The target is a type II toxin-antitoxin system mRNA interferase toxin of the RelE/StbE family, from Eggerthellaceae.

Target sequence: MEPLPSFVRDVKRLLKRHADIAKLNTVVNLIAENTTASTKTLEQRHNMHVLKGPWKGHRECHVCNAGDWLLIWVVDHGVAYLERTGSHDELFR

Starting minibinder: MSKSKEELLEEAKKEVVKLMSSSSETDKNFAKKILEGLEKDEAIEVLEEFLDKLEEALKSNEKKSSKEIKNPLKFILNATEQVQKVDKESQ

The predicted pose of the binder on its target:
Amino acid sequence: MEPLPSFVRDVKRLLKRHADIAKLNTVVNLIAENTTASTKTLEQRHNMHVLKGPWKGHRECHVCNAGDWLLIWVVDHGVAYLERTGSHDELFR
Amino acid sequence: MSKSKEELLEEAKKEVVKLMSSSSETDKNFAKKILEGLEKDEAIEVLEEFLDKLEEALKSNEKKSSKEIKNPLKFILNATEQVQKVDKESQ
């Protein structure tokens, strides 16, 4: 698992806003684990799905059930690359 | 009764020390700075500085894939979680 610079920048922004990093860390650990069980947890508890259109092949999930907090990543040659995290408006505007 | 700031600080120090014991020399230096920041109530600023450095390193592509299993982002996120527990409980 490797973060992109854009993901790190998004985390800095979230830290300045006092976002609950424990919730982010939970999702990041599930992505890094990359097992059938962790993928199922992402699907069932974090609404994970594969995006279409301009983001074709990228994955998205919800960091928490309450609020607008997404995480976007892509898996390439068995490595998860963390791309963006934040609100829908921040990521897709 | 809520926990005292001293009790919360002691717990956070223990968790950060656990991160040091399994880590590279760079991770040990980072953990020391976080511990010093906790004493001065500046730990968040230390974490922001490390995130800045990580972002710059990734942009420059200087980081060799040193087959290091431990991800520096994971270390930073774990440390941030501990720092936030201190801030949240002391408010």

All structures and binding outcomes described here are computed predictions, not measurements.

The first mutant is E55H+E68A. Binder E55 lies against target P5, V8 and R9 and forms a salt bridge with K12, while binder E68 has no stable contact. The prediction is essentially unchanged, so the starting design remains the parent. Histidine keeps only target P5 and V8, which suggests that this salt bridge is dispensable, perhaps because binder D52 also pairs with that lysine.

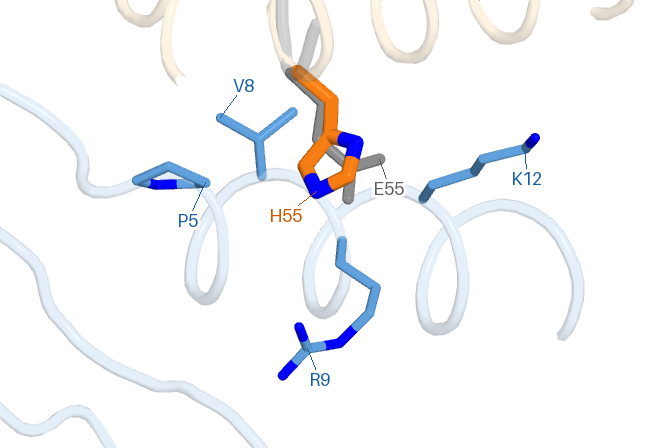
E55H beside target P5, V8, R9 and K12, with the old side chain gray, the new one orange and the target's residues blue. Here and below, any dashes link polar atoms that lie close in one sampled model; the text goes by what most predictions agree on, which may be fewer bonds.

L51I+L77F changes two binder leucines: L51 touches target V8, V11 and K12, and L77 touches target V28. The calculation has no preference between mutant and parent. Isoleucine loses target V11, while phenylalanine spreads across F7, V11, I21, L24, N25 and V28. Binder N78 also loses its hydrogen bond to target N25, so gains and losses may cancel.

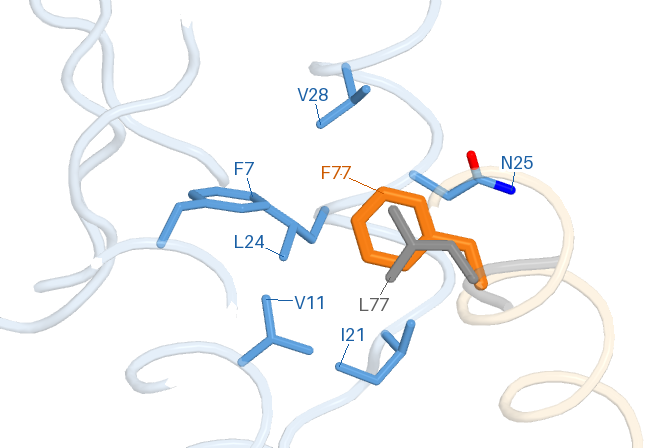
L77F with target F7, V11, I21, L24, N25 and V28.

Q84N shortens a glutamine that rests on target I21 and hydrogen bonds to the backbone of A19 and I21. It comes out level with the parent. Asparagine retains only the A19 bond, though new contacts elsewhere, including one from binder D87 to target H18, may compensate.

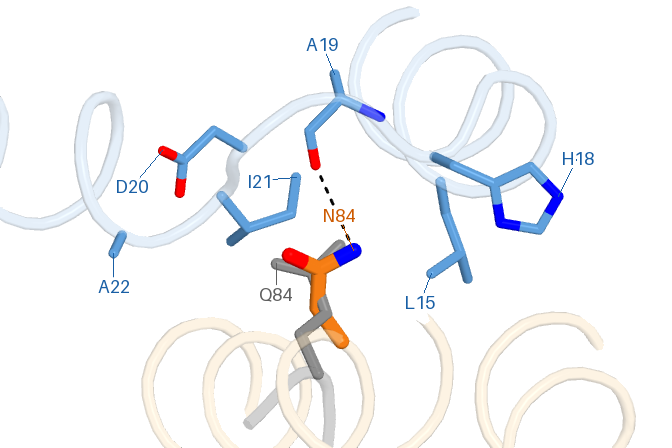
Q84N with target L15 and H18 through A22.

L54E puts a charge in place of a leucine that touches target V8. The prediction hardly moves. Glutamate still meets the valine, probably through the nonpolar stem of its side chain.

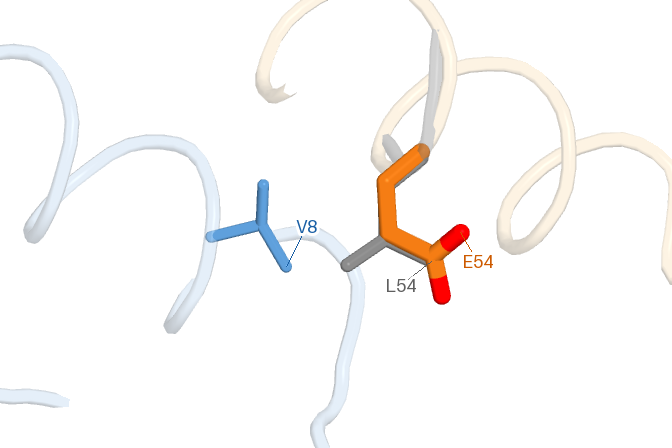
L54E beside target V8.

In K74R+T80N, the original lysine grazes target N29 and the threonine sits against target I21. This mutant is disfavored by the calculation. Arginine reaches target M1 and hydrogen bonds to N29, and asparagine touches target L15 and I21. These added contacts do not explain the setback.

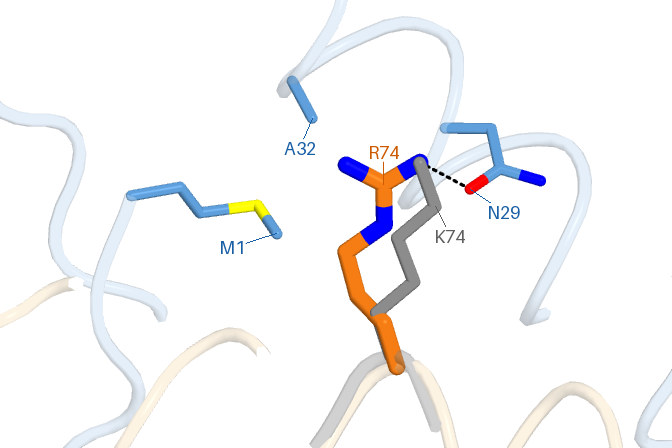
K74R with target M1, N29 and A32.

L51F+L58A enlarges the leucine facing target V8, V11 and K12 and trims the one on target P3 and P5. Mutant and parent come out about even. The ring trades target V8 for L15, and alanine keeps only P5. Both sites seem to allow some variation in nonpolar size.

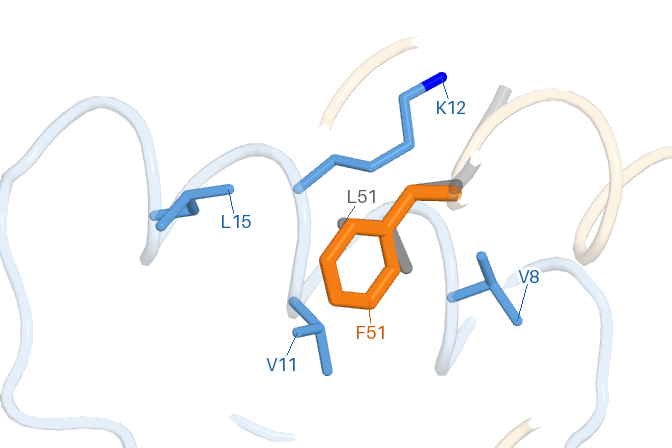
L51F with target V8, V11, K12 and L15.

S60K replaces a serine in the binder's third helix that has no lasting contact with the target. The calculation is indifferent. Lysine finds no partner either, which is the likely reason.

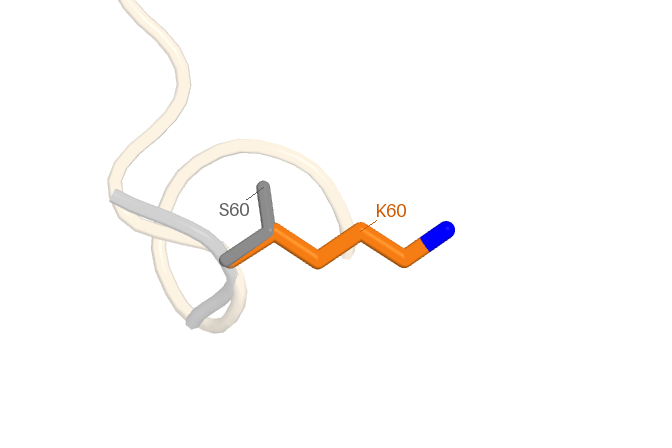
S60K, with no target residue near enough to draw.

L51Y+D52W puts aromatics at neighboring positions, where leucine meets target V8, V11 and K12 and aspartate forms a salt bridge with K12. The mutant comes out far behind in the prediction, and it cannot be placed reliably on the target. Since phenylalanine is tolerated at binder position 51, the trouble may be tyrosine's hydroxyl, tryptophan's bulk or the missing charge pair.

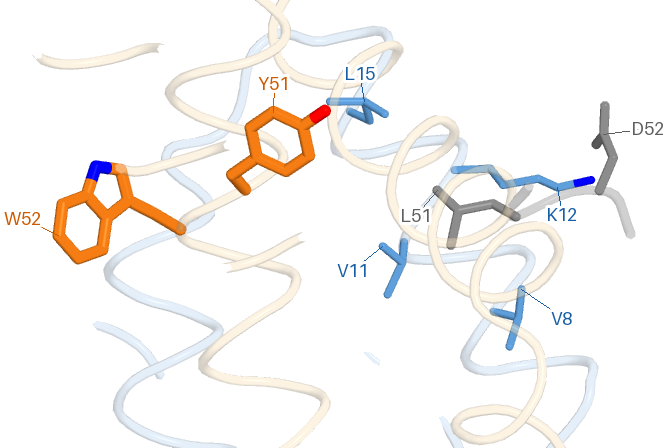
L51Y+D52W laid onto the parent's pose, with target V8, V11, K12 and L15.

L47D alters a third-helix leucine that only brushes target L15. The calculation strongly disfavors it, and no dependable bound arrangement emerges. So slight a contact hardly accounts for this. The leucine may support the binder's own fold, which a charged residue poorly suited to helices could disturb.

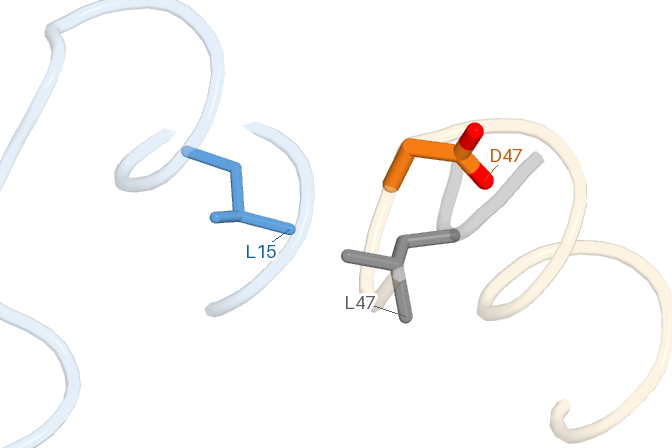
L47D beside target L15.

I69K+P72R introduces positive charges early in the binder's fourth helix, where neither original residue holds a target contact. It comes out ahead in the prediction and becomes the parent. Binder K69 now lies against target E2 and forms a salt bridge with it. Nearby, binder S66 hydrogen bonds to the same glutamate, and binder K70 and L73 touch target M1. The arginine has no steady partner, but removing proline may regularize the helix, so either mutation could be responsible.

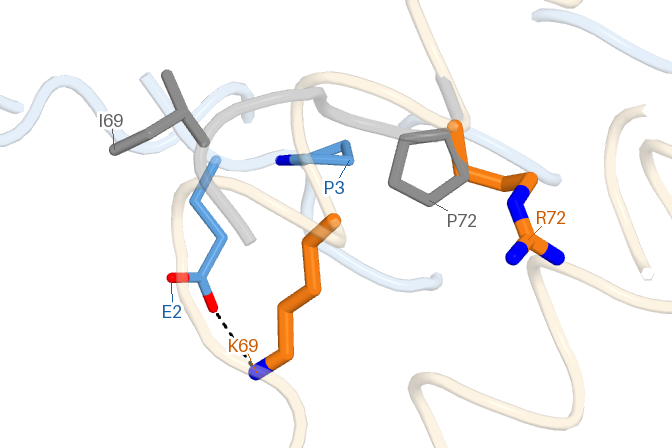
I69K+P72R with target E2 and P3, the old binder laid onto the new pose.

L58V+E81Q changes the leucine on target P3 and P5, along with a glutamate that touches target A22 and hydrogen bonds to N25. The result is a tie with the new parent. Valine keeps both prolines and adds target L4. Glutamine reproduces the glutamate's contacts, suggesting that no charge is needed there.

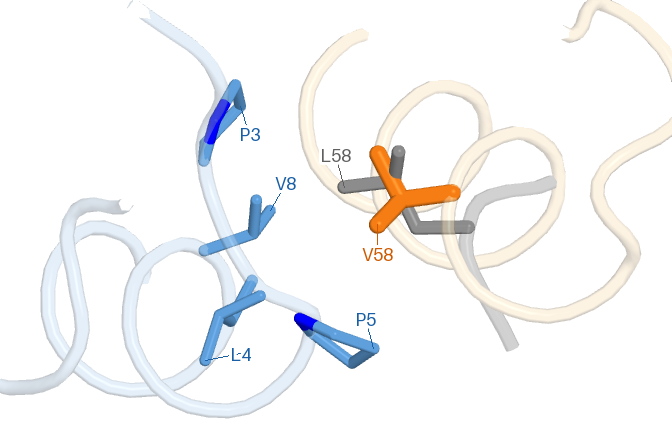
L58V with target P3, L4, P5 and V8.

In L77M+T80S, the parent's leucine meets target V28, and its threonine now touches both L15 and I21 of the target. The mutant falls behind in the prediction. Methionine shifts to target L24 and N25, serine barely reaches the threonine's partners, and binder I44 and E48 lose hold of target L15. Looser packing around that leucine is a plausible cause, though the mutations cannot be separated.

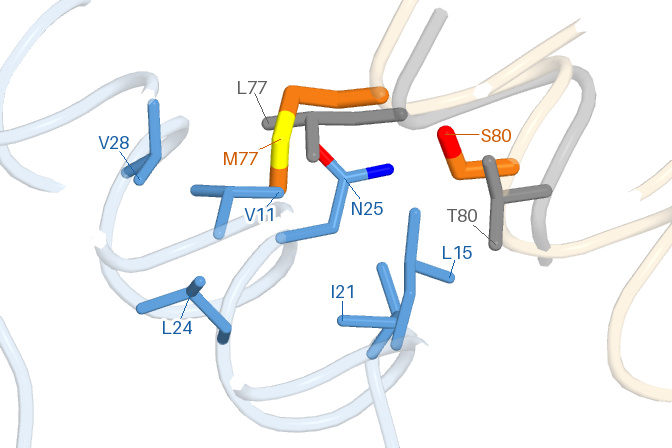
L77M+T80S with target V11, L15, I21, L24, N25 and V28.

E48L+D87I removes two acids from the binder: E48 lies against target L15 and K16, and D87 has no consistent contact. The calculation favors this mutant, and both mutations are carried forward. Leucine keeps the glutamate's partners and adds target K12, while isoleucine stays out of contact. A nonpolar side chain probably suits target L15 and the flanking lysine stems better, although D87I may also contribute.

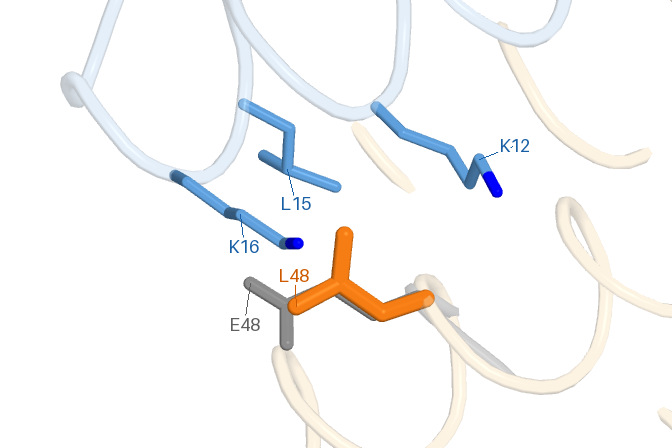
E48L with target K12, L15 and K16.

L51Q+E55A replaces the leucine on target V8, V11 and K12, and the glutamate that spans target P5, V8 and R9 and pairs with K12. It lands far behind the parent in the prediction. Both new residues only skim the target, and binder I44, L58 and K59 lose contacts too. Because E55H was tolerated, a polar group at binder position 51 is the likelier culprit, but alanine's small size may add to the loss.

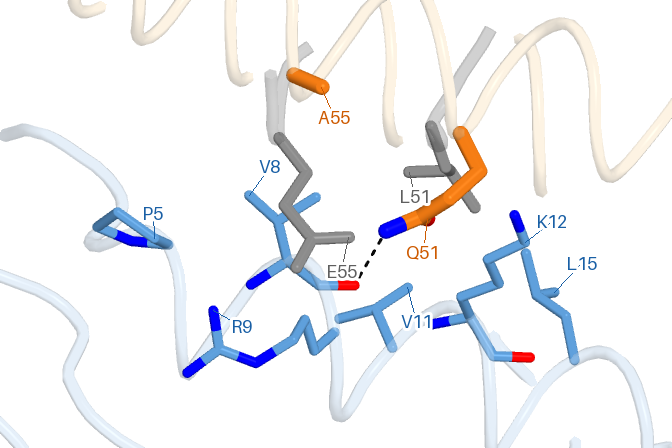
L51Q+E55A with target P5, V8, R9, V11, K12 and L15.

L47F+L58M exchanges the leucine that grazes target L15 and the one that covers target P3 and P5. The pair is heavily disfavored by the calculation. Phenylalanine still scarcely meets L15 and methionine adds target L4 and V8, but binder E55 slips off target P5 and binder T80 off L15. With alanine and valine accepted at binder position 58, the fit at 47 may be the more exacting, though methionine's length could also interfere.

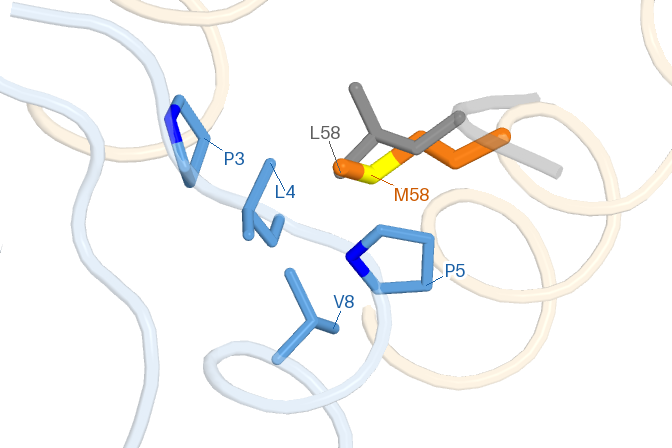
L58M with target P3, L4, P5 and V8.

L51H+L77E substitutes the leucine facing target V8, V11 and K12 and the one facing target V28. The prediction puts it far behind, with no trustworthy placement on the target. Making both contacting helices more polar probably undermines the hydrophobic center of the interface.

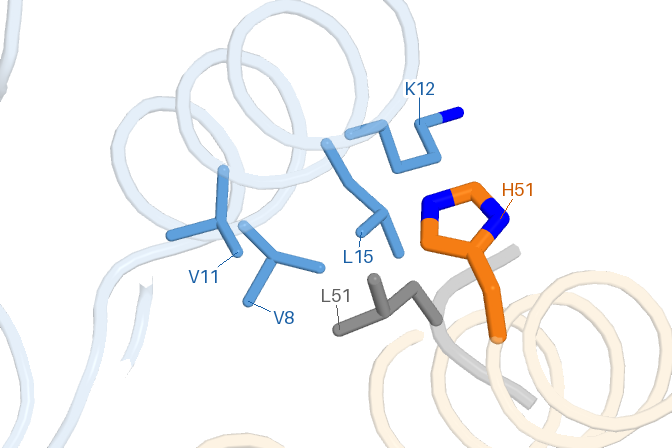
L51H laid onto the parent's pose, with target V8, V11, K12 and L15.

In L73F+Q84I, the leucine rests on target P3 and F7, and the glutamine bonds to the target backbone at A19 and I21. Neither mutant nor parent is clearly favored. Phenylalanine touches target M1, P3, F7 and L82, while isoleucine moves to target L15 and H18. This packing, with a new bond from binder K88 to the target's H18 backbone, may offset the lost hydrogen bonds.

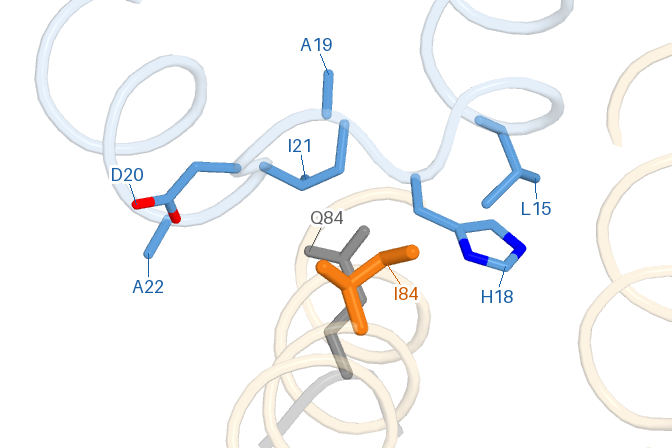
Q84I with target L15 and H18 through A22.

L77V+N78L changes the leucine on target V28 and the asparagine that hydrogen bonds to target N25. The calculation disfavors it by a wide margin. Valine touches N25 instead of V28, and the new leucine only brushes N25. Shorter reach and the lost bond may both matter, although the L77F mutant gave up that bond without falling behind.

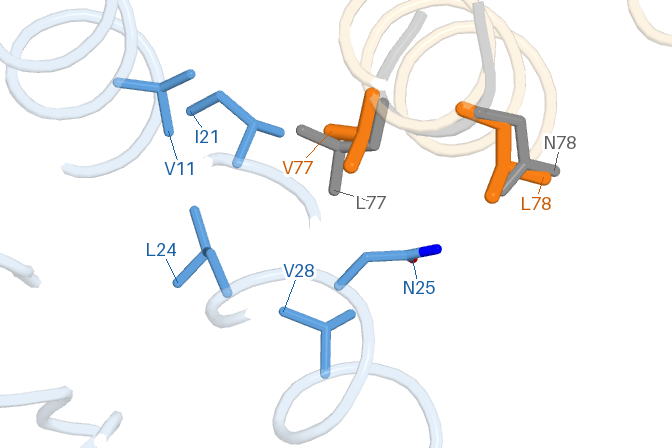
L77V+N78L with target V11, I21, L24, N25 and V28.

Q82I replaces a fourth-helix glutamine that has no regular contact with the target. The mutant comes out ahead in the prediction and is kept. Isoleucine makes no steady contact either, so the interface does not explain the gain; an effect within the binder is possible.

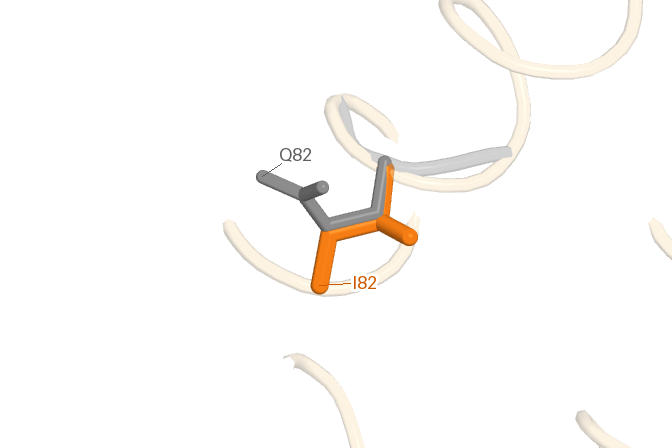
Q82I, with no target residue near enough to draw.

The best design is E48L+I69K+P72R+Q82I+D87I, which comes out far ahead of the start in the prediction and has a confidently modelled interface.

Final sequence: MSKSKEELLEEAKKEVVKLMSSSSETDKNFAKKILEGLEKDEAIEVLLEFLDKLEEALKSNEKKSSKEKKNRLKFILNATEIVQKVIKESQ

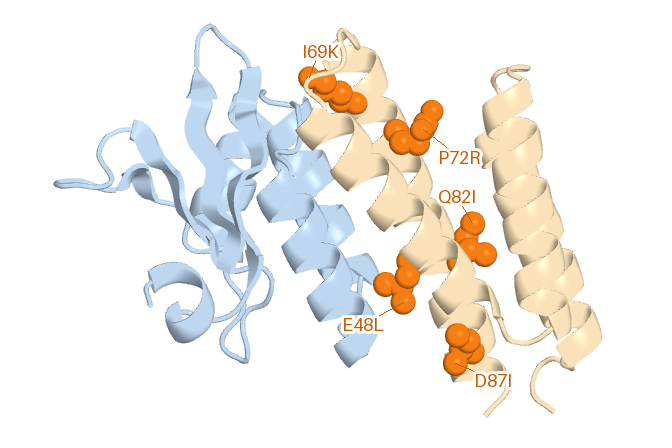
The final complex, with the target pale blue, the binder pale orange and the side chains that differ from the start as orange spheres.

Against this target, the predictions favor two helices with a nonpolar center and polar partners around it. On the binder's third helix, L48 and L51 cover the target surface formed by V8, V11, L15 and the stems of K12 and K16. Binder position 51 accepts leucine, isoleucine or phenylalanine, and 58 accepts leucine or a smaller nonpolar residue against target P5. On the fourth helix, the calculation prefers leucine or phenylalanine at 73 and 77, reaching target F7 and V28 respectively, and threonine at 80 against target L15 and I21.

Around that center, the favored design pairs binder K69 with target E2, has no proline at 72, and keeps an acid near target K12. Binder N78 and E81 hydrogen bond to target N25, and binder Q84 to the target's loop backbone, although 81 and 84 tolerate substitution. Away from the main contacts, the predictions favor leucine at binder position 47 and isoleucine at 82. The changes to avoid, mostly inferred from paired mutations, are polar residues at 51, a charged or shorter side chain at 77, and replacement of L47 or T80. Extra contacts alone are no reliable sign of better predicted binding.